Client: A glutamate lies on a strand of my target, paired with a binder lysine in the starting model. The target is urease accessory protein UreE from Hyphomicrobiales, and the binder is a 92-residue helical minibinder.

Target sequence: MPRAVAILRAGQKRTGAIIDTLLLDYDQRRTPGGTLTGLKGTQVEIAIANAGSLATDDCLVFEDGSLIEIVARPEPLLEVRAADVAGMARLAWHLGDRHIPAQLHARRLRVRRDPATERLLNSLADALAAKVLTIEAPFEPEGGAYSGGHDHHHDAHGRHGHDH

Starting binder: SKRKAELVEFLQKAAVELSIFALKNADSDEQWQLVKRFLKKITEEAPQKDTTEERLEFYREFLKEFFSKIDFSNFSEEELAVVEEVKKRLKQ

Consultant: Every structure and binding change here comes from computer prediction, not laboratory measurement. At the start, binder helix 1 lies against target Leu23, Leu39, Pro74, Ile135 and Glu136. Helix 2 reaches your glutamate, Glu69, and the following loop meets target Arg81 and Arg108. All mutations are in the binder.

Client: What happens with Glu9→Phe in helix 1? That glutamate only grazes target Arg113 and Thr134.

Consultant: The modelled interface deteriorates. Phe9 finds no lasting partner, and binder Gln12 loses its hydrogen bond to the backbone of target Thr134. The ring probably has nowhere to bury itself.

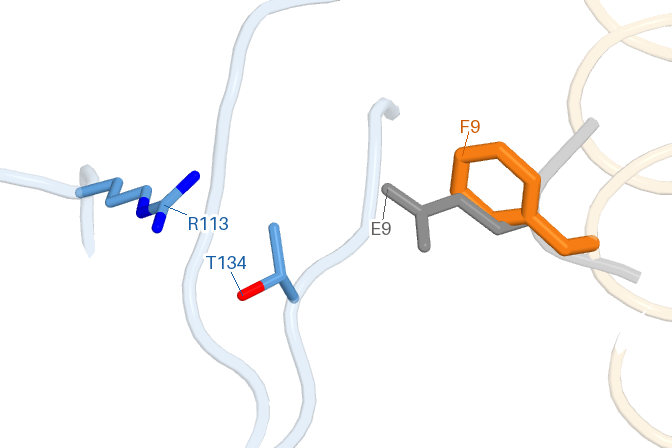
Glu9→Phe near target Arg113 and Thr134, with the old side chain gray, the new one orange and target residues blue. Throughout, dashed lines are the polar contacts of just the one model drawn; only those that persist from model to model count as bonds in the text.

Client: And Leu23→Lys with Lys24→Ala? Both original residues rest on target Leu39.

Consultant: This pair is predicted to impair binding. Both positions keep that contact, and Lys23 also touches target Thr21 and forms a salt bridge with Glu69. Burying a charge or shortening residue 24 may cost more than the bridge returns.

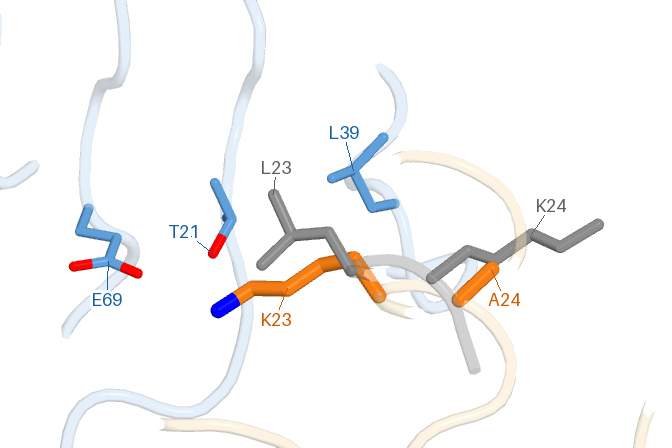
Leu23→Lys and Lys24→Ala with target Thr21, Leu39 and Glu69.

Client: What about Leu63→Phe, in helix 3, where the leucine makes no stable target contact?

Consultant: The modelled interface improves, making this the best design so far. Phe63 also stays off the target, but binder Thr43 gains target Pro74 and Ala137, and binder Pro47 gains Ile135, while binder Asp50 and Arg55 lose some polar contacts. The larger side chain may adjust how the helices sit together.

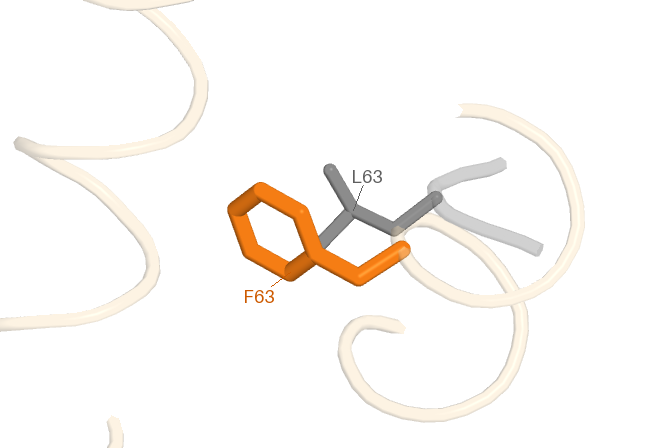
Leu63→Phe, with no target residue close enough to draw.

Client: Keeping Phe63, what do Lys4→Leu and Gln12→Met do? Lys4 has no regular partner, while Gln12 bonds to the target's Thr134 backbone and lies against Ile135 and Glu136.

Consultant: Predicted binding is about the same, so neither is kept. Met12 lies against those same residues, perhaps replacing the hydrogen bond with comparable nonpolar contact.

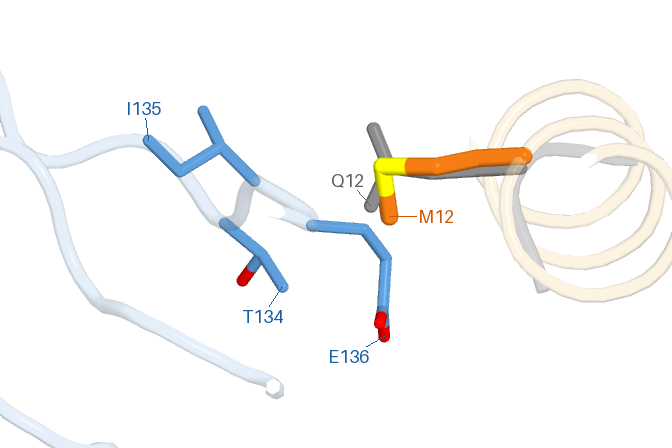
Gln12→Met with target Thr134, Ile135 and Glu136.

Client: Suppose Gln12→Met comes with Thr43→Ala, trimming the helix 2 threonine that touches target Pro74, Ala137 and Pro138.

Consultant: The modelled interface holds level, and the candidate is set aside. Met12 sits as before. Ala43 keeps target Ala137 and trades the prolines for a backbone hydrogen bond to Arg110, so gains and losses may cancel.

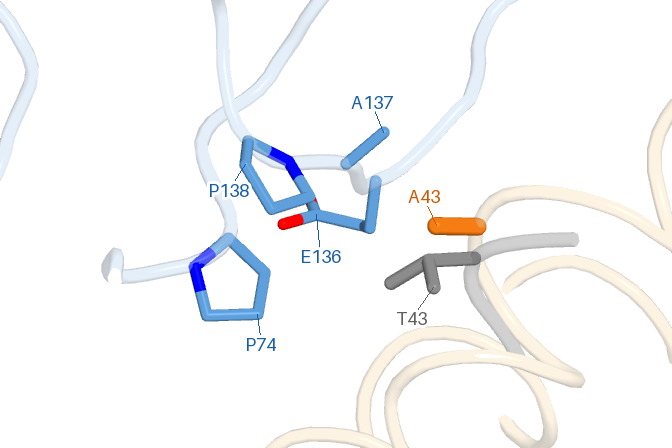
Thr43→Ala with target Pro74, Glu136, Ala137 and Pro138.

Client: How do Lys24→Gln and Leu39→Val fare? Lys24 leans on target Leu39, and the binder's own Leu39, in helix 2, just brushes target Pro74.

Consultant: The modelled interface deteriorates sharply. Gln24 hardly reaches target Leu39, Val39 only skims target Val71, and binder Ala26 loses its backbone bond to target Lys40. Either mutation could be loosening this end of the interface.

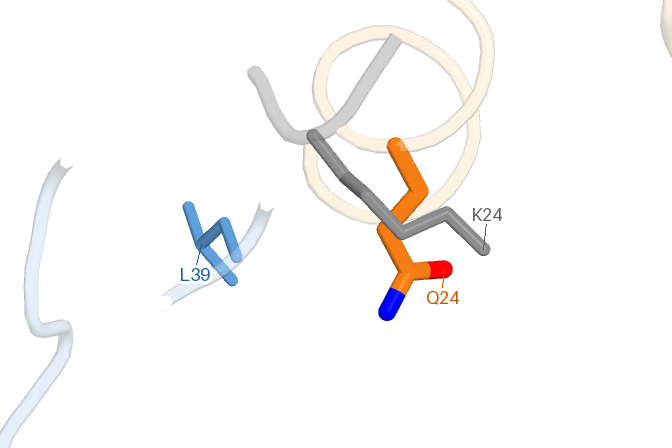
Lys24→Gln beside target Leu39.

Client: What if that binder leucine grows, Leu39→Trp, alongside Asp50→Asn? The loop aspartate has a salt bridge with target Arg81.

Consultant: Together they are predicted to impair binding greatly. Trp39 reaches target Leu23, Val71 and Pro74, and Asn50 hydrogen-bonds to Arg81, but binder Thr43 loses Pro74. The bulky ring may crowd its neighbours, or the lost charge may matter.

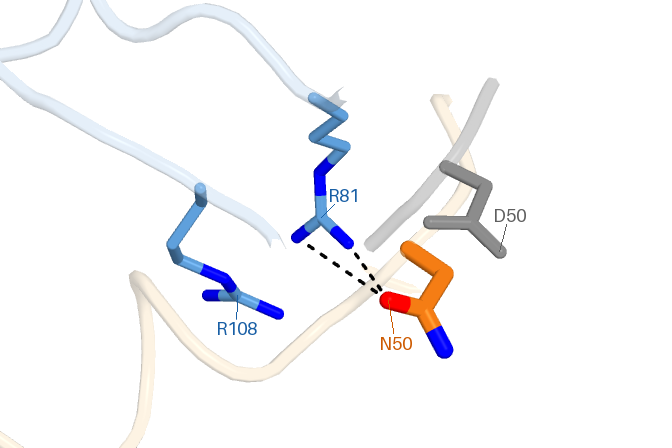
Asp50→Asn with target Arg81 and Arg108.

Client: Consider Ile20→Asp with Asp27→Tyr. Ile20, in helix 1, covers target Leu23, and Asp27, in a loop, scarcely meets target Lys40.

Consultant: There is a large deterioration in the modelled interface. The binder shifts, Asp20 pairs with target Arg73, and Tyr27 has no steady partner. Contacts with target Ile18, Leu39 and Lys40 are lost. A charge facing a nonpolar patch is a plausible cause, though the mutations are not separated.

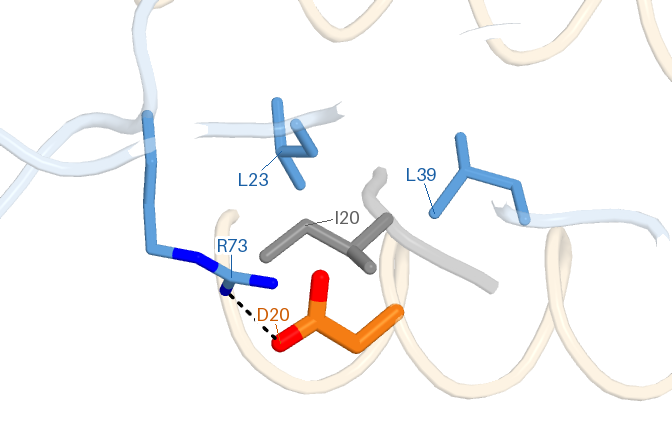
Ile20→Asp with target Leu23, Leu39 and Arg73.

Client: And Trp32→Arg combined with Thr43→Ala? The helix 2 tryptophan sits against target Ile18 and Lys40, and the threonine against Pro74, Ala137 and Pro138.

Consultant: This candidate is predicted to improve binding, and both mutations join Phe63 in the best design so far. Arg32 keeps target Ile18 and adds a salt bridge to Glu69, despite the nearby target Arg14. Ala43 again bonds through backbone to target Arg110. Since Ala43 brings no gain in its earlier pairing, I suspect the new bridge, but Arg32 is never seen alone.

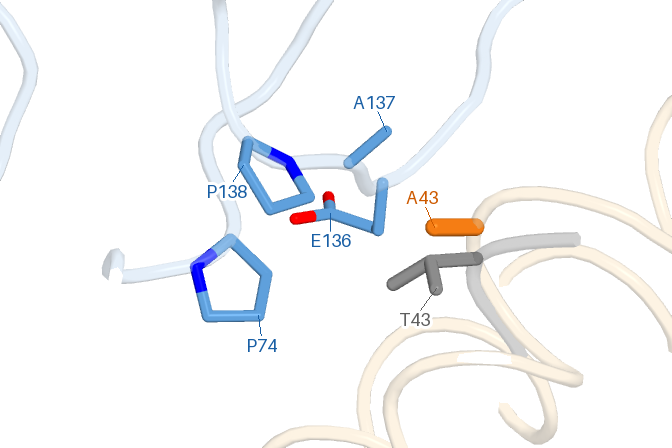
Thr43→Ala beside target Pro74, Glu136, Ala137 and Pro138.

Client: From there, what does Lys36→Met do? This helix 2 lysine bridges to target Asp57 and Glu69, touches Val71 and lies near Arg14.

Consultant: It is predicted to impair binding severely. Met36 keeps the Val71 contact but loses the salt bridges. With a single mutation of similar length, the missing positive charge is the likely reason.

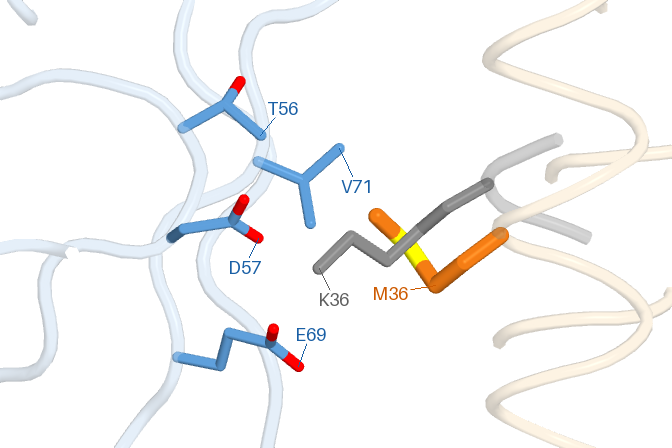
Lys36→Met with target Thr56, Asp57, Glu69 and Val71.

Client: What about Arg32→Asn with Gln48→Leu? Arg32 holds target Ile18 and Glu69, while Gln48, ending helix 2, lightly touches target Arg81 and Arg108.

Consultant: The modelled interface deteriorates. Asn32 makes only faint contact with target Thr21 and Glu69, and Leu48 settles against Arg108. That fits a preference for a long, positive side chain at 32, although the leucine could contribute.

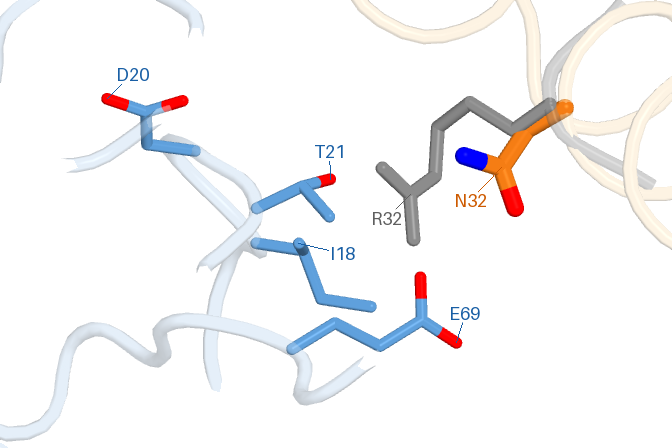
Arg32→Asn with target Ile18, Asp20, Thr21 and Glu69.

Client: How about Asp50→His with Arg55→Gln? Asp50 now has its bridge to target Arg81 and a backbone bond to Lys131. Arg55, in helix 3, grazes target Leu133 and Thr134.

Consultant: Predicted binding hardly moves, so the best design so far stands. His50 retains the backbone bond without the bridge, and Gln55 has no lasting contact. That salt bridge appears dispensable in this setting.

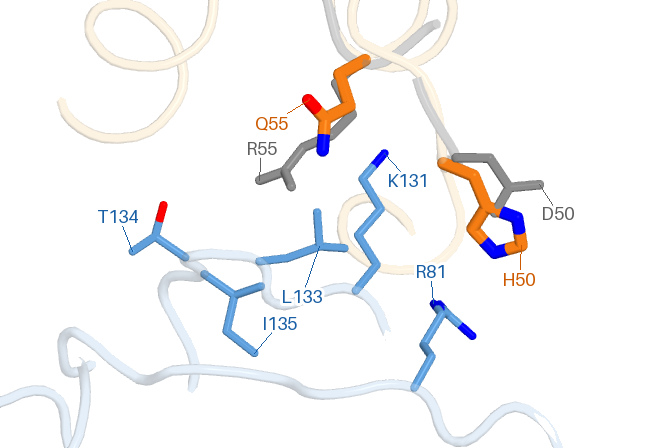
Asp50→His and Arg55→Gln with target Arg81, Lys131, Leu133, Thr134 and Ile135.

Client: And Gln48→Glu alone, at the glutamine that brushes target Arg81 and Arg108?

Consultant: The modelled interface is essentially unchanged, and Gln48 stays. Glu48 does form a salt bridge with Arg108, but competition from water may leave it little net value.

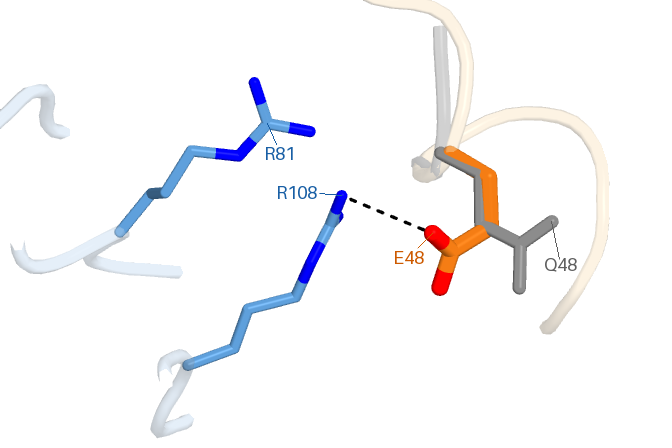
Gln48→Glu with target Arg81 and Arg108.

Client: What comes of Lys24→Val with Leu39→Met? Lys24 rests on target Leu39 and now has a backbone bond to Lys40. Binder Leu39 only skims target Val71 and Pro74.

Consultant: These are predicted to impair binding. Met39 makes fuller contact with Val71 and Pro74, while Val24 keeps target Leu39 but loses the Lys40 bond. Valine's poor fit in helices could be responsible, as could the altered packing at binder position 39.

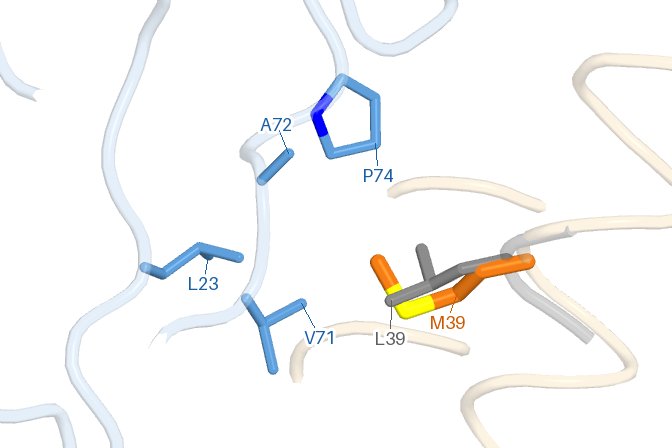
Leu39→Met with target Leu23, Val71, Ala72 and Pro74.

Client: What about Gln12→Met with Gln33→Glu? Gln12 still contacts target Thr134, Ile135 and Glu136, and Gln33, in helix 2, just reaches target Glu69.

Consultant: The modelled interface improves, and both are kept. Met12 lies on Ile135 and Glu136 without the hydrogen bond, and binder Lys36 gains packing against Glu69. Yet Glu33 sits near the like charges of target Asp57 and Glu69, and Met12 brings no gain in its earlier pairings. The contacts do not explain this result.

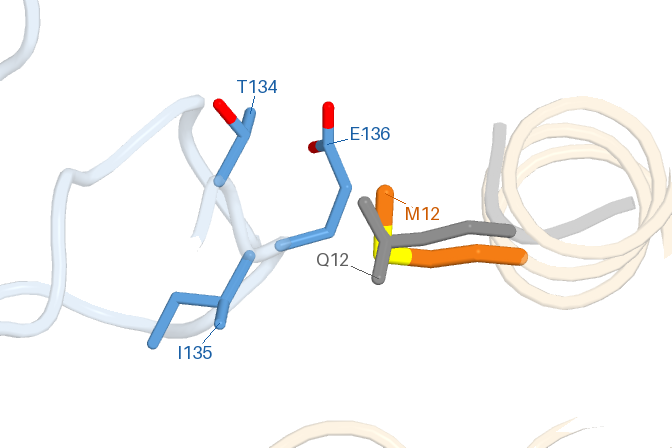
Gln12→Met beside target Thr134, Ile135 and Glu136.

Client: Which design is best overall?

Consultant: That one, carrying Gln12→Met, Trp32→Arg, Gln33→Glu, Thr43→Ala and Leu63→Phe. Its interface is modelled with confidence, and its predicted binding is far better than the starting design's.

Its sequence: SKRKAELVEFLMKAAVELSIFALKNADSDEQRELVKRFLKKIAEEAPQKDTTEERLEFYREFFKEFFSKIDFSNFSEEELAVVEEVKKRLKQ

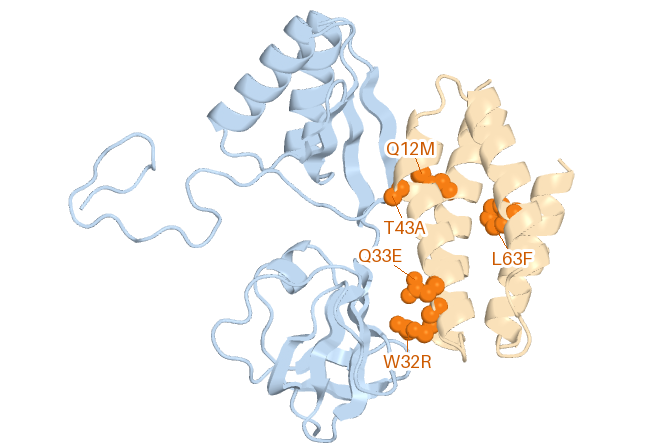
The whole final complex, with the target pale blue, the binder pale orange and side chains that differ from the start as orange spheres.

Client: So what does this target want from a binder?

Consultant: The predictions favor long, positive side chains facing target Asp57 and Glu69. Binder Lys36 has the clearest support, and Arg32 is backed by paired mutations. They also favor a nonpolar face on helix 1: Met12 on target Ile135, Val16 on target Pro74, Ile20 on target Leu23, and Leu23 on target Thr21, Leu39 and Val71. Backbone hydrogen bonds to target Lys40, Arg81 and Arg110 complete the modelled interface. Alanine suffices at binder position 43, and phenylalanine at 63 seems to help indirectly.

The predictions argue against removing the charge at binder position 36 or placing phenylalanine at 9. Less certainly, because those mutations come in pairs, they disfavor charges at 20 and 23 and replacing binder Lys24 or Leu39. Salt bridges from positions 48 and 50 to the target's arginines appear optional, so a new contact alone is no reason to expect tighter binding.